Designing a two-helix minibinder against a bacterial adenylate cyclase

The target is an adenylate cyclase from a Verrucomicrobiota bacterium, possibly one domain of it: MSSVGAQKNGRVPSHREIERKFLIKRLPDKLHRWRHYPIAQGYLAIEPAGRQVRLRKQGNTASLTFKTGRAGAREEREIKLTAKQFAALWPATAGRRLRKMRYEIPWKDLLIEIDIYRGKLSGLVVAEVEFPNRVTCREFEPPPWFGREVTGEKHYSNVRLATE

The starting design is a minibinder of 68 residues: EEEDDDDEEELEEDIRLLRRVLKPLRKIYRKEESSPDPEDPEEKESFIEAIESLIKAIEDYIKKLAKQ

The two are predicted to dock like this:
């Protein structure tokens, strides 16, 4: 059965995502052979109720994302940036940054994203899986190399990882 | 009554958030614009244009929010 795992890669931003997040017990062999790219991410503003302005470079593309509105009606607006625009804004994220390498592993008809964090977060490896519906999410059986599920644990949100 | 007051407060917070990005961009713009005798005038102009474009994009987004 063919996978639809490419849908998350920027075609249409999901307003409501169904995802699960796991620590990784043991990295799979030959991880470098899968699609991967560096991510540098920093925050220009972090406010209550999830309001934020995020600066992100993913491989060769950069963007500025505004998360606005209120809980239950959150909106995202993304502005693509040139390298010069990214470099101009990046210093303003000091103290609120993270760097990671993201690997994309197809798994059945899903896509597992493995993030290997760098710098002060070295040693942290997290898998994220996005699901098309709640049934698929509930029925997902993690591979044996997944560790503890940390879905919804605020300590593992990117905002908290970048600021603590 | 209606909940128009909550919508206006949320909009003001959204616009305030966007303006916090404009502050460093405008500071960078003024510093670069006022720098004398650039080593590479074409690079200076290209950089200024990139910053201006981003400022305008954010200002346009603020205008769109204010119309809602």

Everything that follows is computed, not measured: the structures are predicted, and each outcome reflects how favorably a structure prediction model judges that variant's interface.

The first round makes one change, D6E, near the start of the binder's first helix. The predicted effect on the binder's hold on the target is neither tighter nor looser, and the starting design remains the current lead. D6 has no steady contact with the target, whereas the longer E6 forms a salt bridge with target R70. The binder's D7 already pairs with that arginine, so a second acid probably adds little.

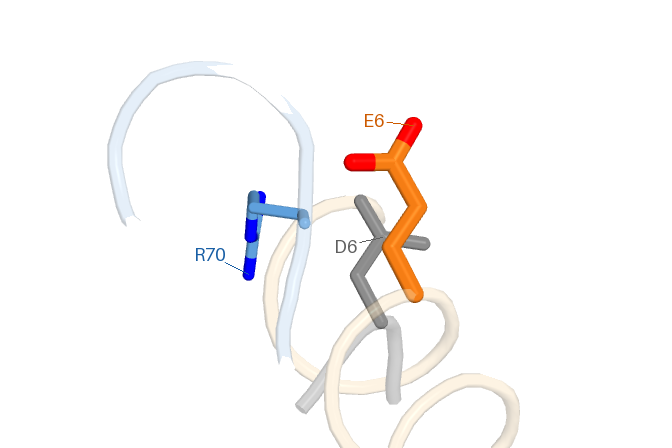
Close-up of D6E near target R70, with the old side chain in gray, the new one in orange and the target's residue in blue. In every panel, a dashed line is a polar contact in that particular model; the description keeps to bonds found in a majority of the models.

The second round pairs F47Y with I58D, both in the binder's second helix. According to the prediction, the two together make the binder worse at holding the target, and the lead stands. In the lead, F47 lies against target A88 and I58 against target F66. The variant's own contacts can't be read with confidence. A likely problem is that D58 sets a charge against the greasy ring of F66, though the pair doesn't show how much each change matters.

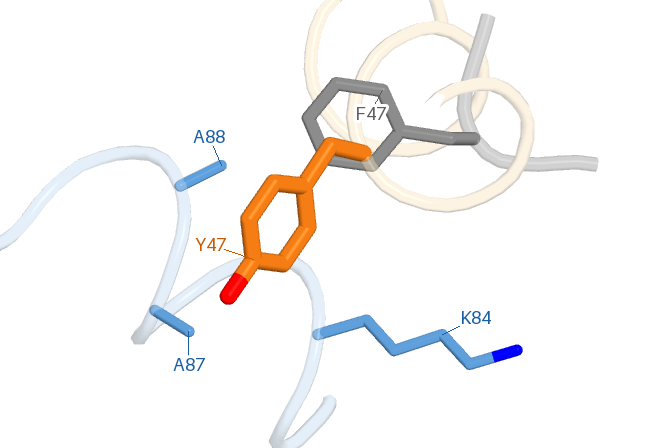
Close-up of F47Y, with target residues K84, A87 and A88.

The third round tests V21F alone, in the middle of the first helix. The predicted consequence is weakened binding, so V21 stays. This valine sits against target L44 and V53, two hydrophobic residues. Phenylalanine is hydrophobic too, so polarity isn't the issue; its much larger ring may simply be too big for the space. The model gives no reliable placement for it.

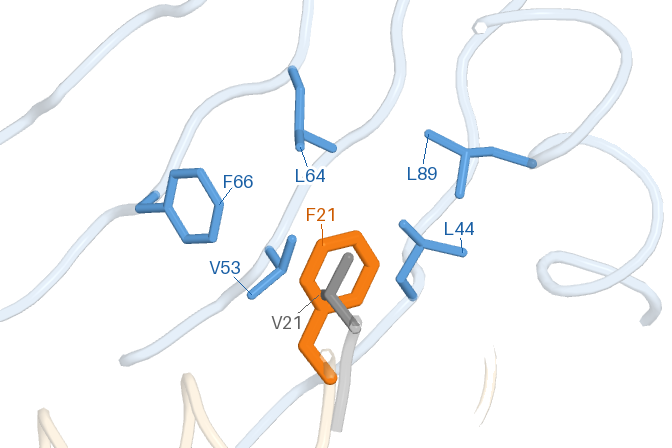
Close-up of V21F, with target residues L44, V53, L64, F66 and L89.

The fourth round tries S46H in the second helix. The binder with H46 is predicted to be a weaker hit than the current lead, and the change is dropped. S46 makes only slight contact with target K84, so there is little in the old interface to lose. The new side chain has no trustworthy position, and the contacts don't explain the result.

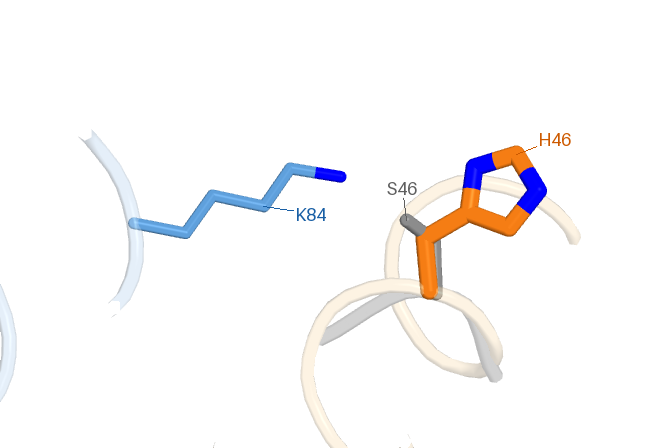
Close-up of S46H, laid onto the earlier design's pose, with target residue K84.

The fifth round combines D14N in the first helix with L54H in the second. Together they are expected to lower affinity for the target, and neither is kept. D14 does several jobs in the lead: it forms a salt bridge with target R51, rests against T68, and its side chain hydrogen-bonds to the backbone of G69. L54 covers target L81, Q85 and L89. Asparagine has no charge to offer R51, which may be part of the loss, but the pair can't be separated and its new contacts are uncertain.

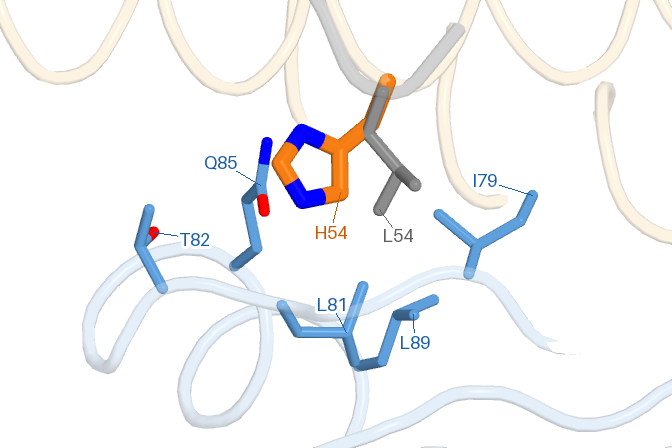
Close-up of L54H, laid onto the earlier design's pose, with target residues I79, L81, T82, Q85 and L89.

The sixth round keeps D14N but pairs it with I28F, near the far end of the first helix. For engagement of the target, the predicted outcome is a loss, and the lead is unchanged. I28 lies against target A88, and the bulkier phenylalanine may not fit there as well. D14N again gives up the charge facing R51, so the blame can't be assigned to either change, and the model doesn't settle on a pose for the new side chains.

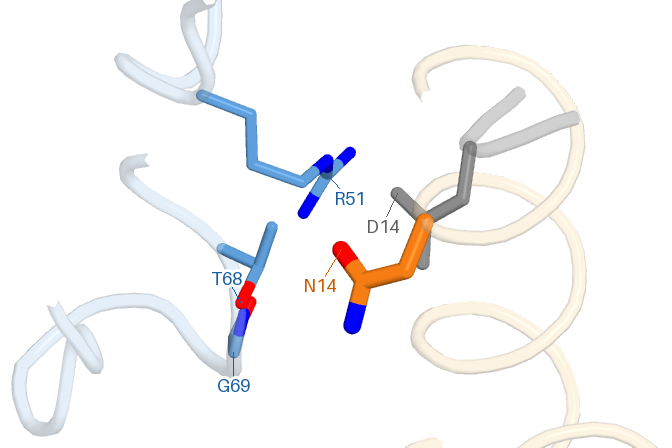
Close-up of D14N, with target residues R51, T68 and G69.

The seventh round joins E43M to L54G, both in the second helix. The predicted effect on the binder's hold on the target is looser, and both changes are set aside. E43 forms a salt bridge with target K84, while L54 fills space beside L81, Q85 and L89. Glycine has no side chain with which to fill that space, a plausible source of the loss. Methionine also removes the charge facing K84, so the two effects remain tangled.

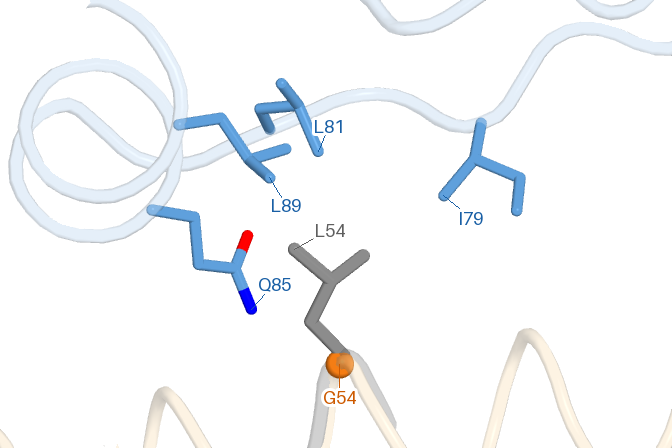
Close-up of L54G, laid onto the earlier design's pose, with target residues I79, L81, Q85 and L89.

The eighth round makes a single change, E10Q, in the first helix. According to the prediction, it makes the binder worse at holding the target, and E10 stays. E10 forms a salt bridge with target R51 and also lies against R70. Glutamine is close to glutamate in size but uncharged, so the missing charge is the natural suspect. The contacts of Q10 itself are not confidently predicted.

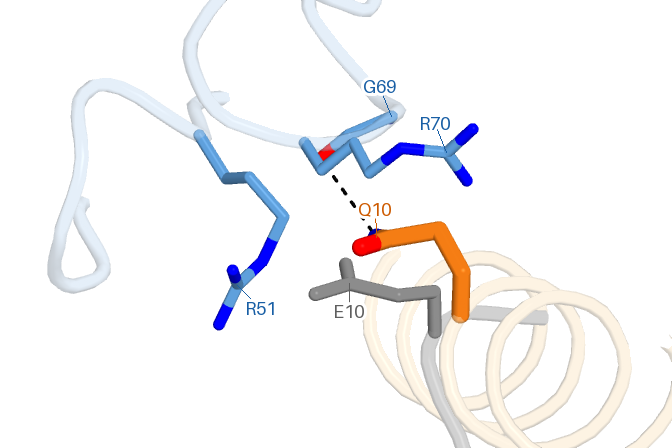
Close-up of E10Q, with target residues R51, G69 and R70.

The ninth round returns to E43M, now alongside L54A. The predicted consequence is weakened binding, and the lead holds. The lead's contacts at stake are the same: E43 with target K84, and L54 with L81, Q85 and L89. Alanine is hydrophobic like leucine but much smaller, so it probably leaves some of that surface uncovered. Because E43M is present again, L54A is not tested on its own, and the variant's pose is unclear.

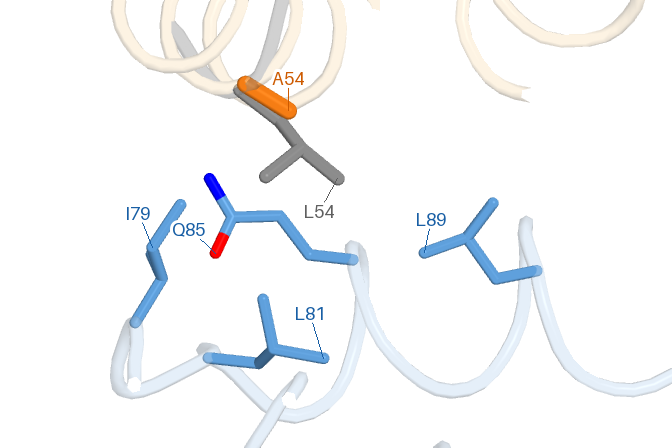
Close-up of L54A, laid onto the earlier design's pose, with target residues I79, L81, Q85 and L89.

The tenth round exchanges two acids in the first helix: E10D and D14E. The binder with both is predicted to be a weaker hit than the current lead, which stays as it was. Both positions keep their negative charge, and in the lead both pair with target R51. What changes is side-chain length, shorter at 10 and longer at 14, which suggests that charge alone is not enough here. Which position matters more is unknown, as the new contacts are not resolved.

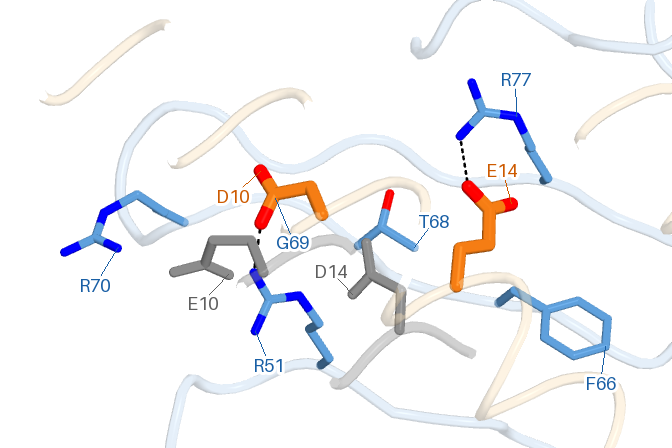
Close-up of E10D and D14E, with target residues R51, F66, T68, G69, R70 and R77.

The eleventh round combines D6K and R20K, both in the first helix. Together they are expected to leave affinity for the target intact, and the lead is not replaced. Neither D6 nor K6 has a steady contact with the target. At position 20, lysine keeps the salt bridge that arginine makes with target E47, so preserving the positive charge probably explains why little is lost. The model also shows the binder's I51 settling against target A88, with no clear benefit.

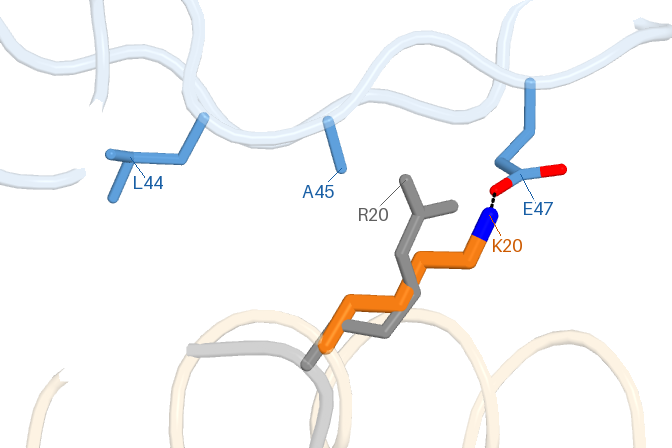
Close-up of R20K, with target residues L44, A45 and E47.

The twelfth round pairs L18I in the first helix with A50I in the second. For engagement of the target, the predicted outcome is a loss, and neither change is adopted. L18 lies against target F66, while A50 hydrogen-bonds to Q85 through its own backbone. Isoleucine is considerably larger than alanine and may crowd the helix where it comes close to the target. That remains a guess, since L18I came along and the new pose is uncertain.

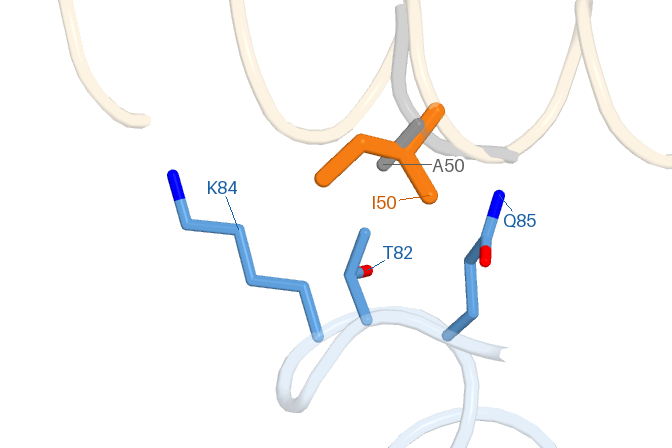
Close-up of A50I, laid onto the earlier design's pose, with target residues T82, K84 and Q85.

The thirteenth round joins R20F in the first helix to L54I in the second. The predicted effect on the binder's hold on the target is looser, and the lead remains. R20 forms a salt bridge with target E47, and phenylalanine has no charge with which to replace it, a likely cost. L54I keeps a hydrophobic side chain of the same size but different shape beside L81, Q85 and L89. Its share of the loss can't be told apart, and the new contacts are unreliable.

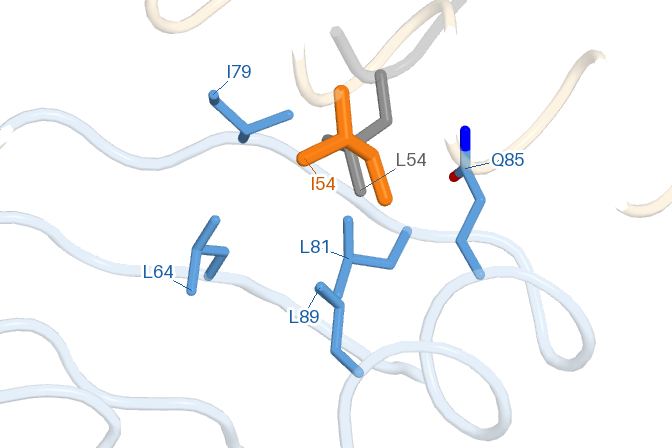
Close-up of L54I, with target residues L64, I79, L81, Q85 and L89.

The fourteenth round changes two neighbors in the second helix, F47M and I51V. According to the prediction, the pair makes the binder better at holding the target, and this variant becomes the current lead. M47 only grazes target K84 and A88, less than the contact F47 had with A88, and V51 touches A88 as lightly as I51 did. The gains appear elsewhere: V21 now meets target F66, while S46 and A50 rest against K84. Less bulk at these two positions may let their surroundings sit closer, but the credit belongs to the pair.

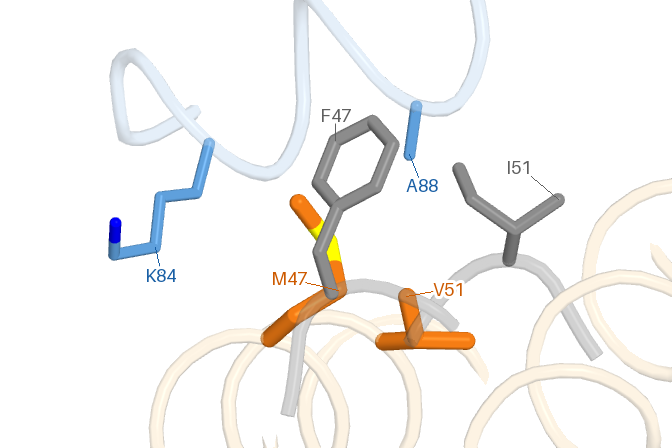
Close-up of F47M and I51V, with target residues K84 and A88.

The fifteenth round tests A50K in the second helix with Q68P at the binder's last residue. The predicted consequence is strongly weakened binding, and the new lead is kept. A50 now lies against target K84 and still hydrogen-bonds to Q85 through its backbone. Lysine brings a positive charge close to K84, which is positive too, so repulsion is a reasonable inference. Q68 has no steady contact with the target, and the contacts say nothing about what P68 contributes.

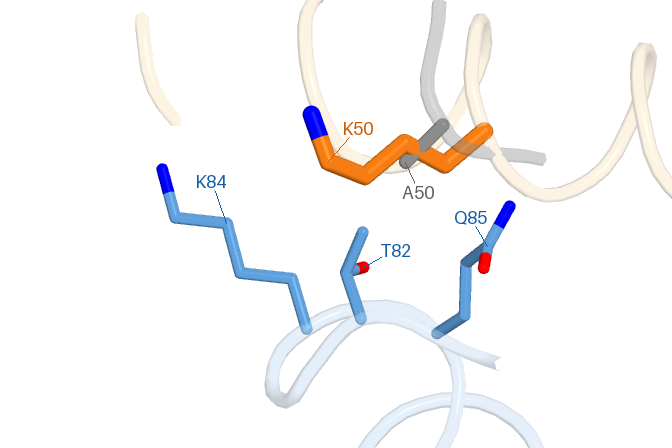
Close-up of A50K, with target residues T82, K84 and Q85.

The sixteenth round makes one change, E13I, in the first helix. The binder with I13 is predicted to be a stronger hit than the current lead, and takes its place. E13 both lies against target R51 and forms a salt bridge with it; I13 keeps the packing but gives up the charge pair. The binder's L17 also loses its contact with target E47. Since E10 and D14 already pair with R51, a third acid may be dispensable there.

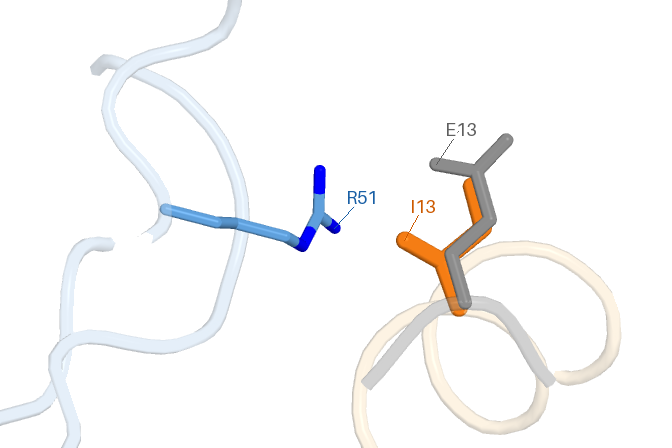
Close-up of E13I, with target residue R51.

The seventeenth round combines L54H with Y61L, both in the second helix. Together they are expected to lower affinity for the target by a large margin, and the lead is unchanged. L54 still covers target L81, Q85 and L89, and Y61 lies against F66 and R77. Histidine is more polar than leucine and so probably suits the greasy part of this surface less well. Y61L also removes an aromatic ring, and the unclear pose leaves the two effects unseparated.

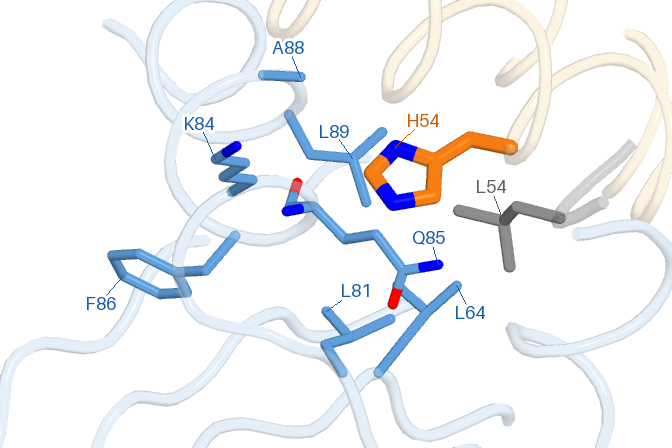
Close-up of L54H, with target residues L64, L81, K84, Q85, F86, A88 and L89.

The eighteenth round brings back E10Q, this time with K64W near the end of the second helix. For engagement of the target, the predicted outcome is no change, and the lead stays. Q10 replaces the salt bridge to target R51 with a hydrogen bond, and W64 lightly touches R77, where K64 had no steady contact. V21 loses its contact with F66. E10Q was predicted to hurt when tried alone on the starting design; here the hydrogen bond may soften the loss of charge, but the different background and the added tryptophan prevent a clean comparison.

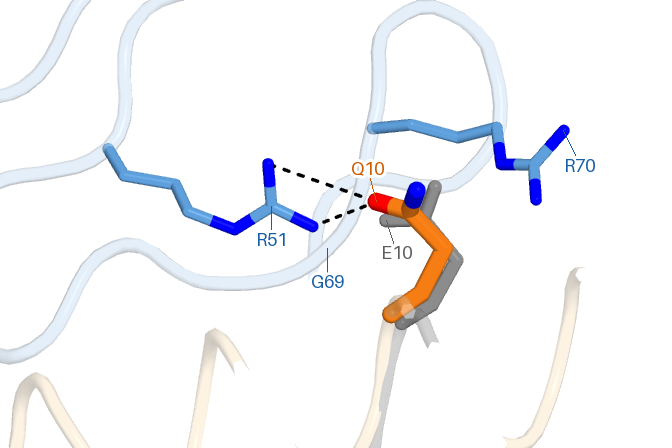
Close-up of E10Q, with target residues R51, G69 and R70.

The nineteenth round changes two charged positions in the second helix, E43D and K64E. The predicted effect on the binder's hold on the target is tighter, and the variant becomes the current lead. D43 keeps the salt bridge with target K84 that E43 made. E64 gains one with R77, where the lysine had none, so the swap from positive to negative is a likely contributor. A50 no longer rests against K84. As the changes came together, neither can claim the improvement alone.

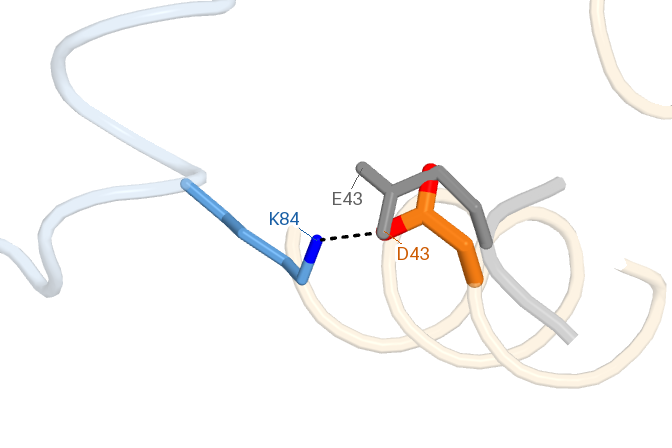
Close-up of E43D, with target residue K84.

This last lead is the best design overall, predicted to be far better than the start. It carries five changes, E13I, E43D, F47M, I51V and K64E: EEEDDDDEEELEIDIRLLRRVLKPLRKIYRKEESSPDPEDPEDKESMIEAVESLIKAIEDYIKELAKQ

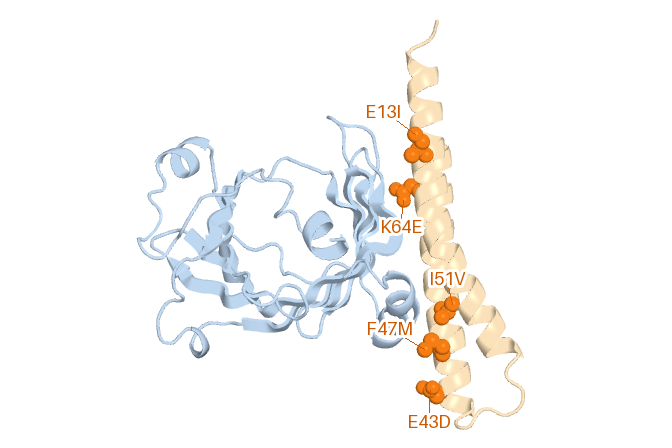
The whole final complex, with the target in pale blue, the binder in pale orange and the side chains that differ from the start shown as orange spheres.

What this target wants, as far as the predictions go, is a binder that matches its charges and covers the hydrophobic surface between them. The target presents R51, R70, R77 and K84, and the final design answers with acids: E10 and D14 at R51, D7 at R70, E64 at R77 and D43 at K84. The predictions favor keeping positions 10 and 14 as they are. Losing the charge at 10 hurts when tested alone, though it is tolerated in a later background alongside K64W, and every variant with a change at 14 does worse, always in company with another change. Not every acid is needed: position 6 tolerates glutamate or lysine, and position 13 does better as isoleucine. Target E47 calls for the opposite charge at position 20, where lysine appears to serve as well as arginine.

Hydrophobic side chains belong at 17, 18, 21, 25, 28, 54, 58 and 61, facing target residues such as L44, V53, F66, L81, A88 and L89. Size matters as well as greasiness. Valine is favored over phenylalanine at 21, and leucine at 54 outlasts histidine, glycine, alanine and isoleucine, although each of these was tried only alongside another change. Methionine at 47 with valine at 51 is favored as a pair over the original phenylalanine and isoleucine.

The predictions advise against bulk or positive charge at position 50, a charge at 58 and the loss of the ring at 61, with the caution that each was tested only in combination. Histidine at 46 is also disfavored, for reasons the contacts don't reveal.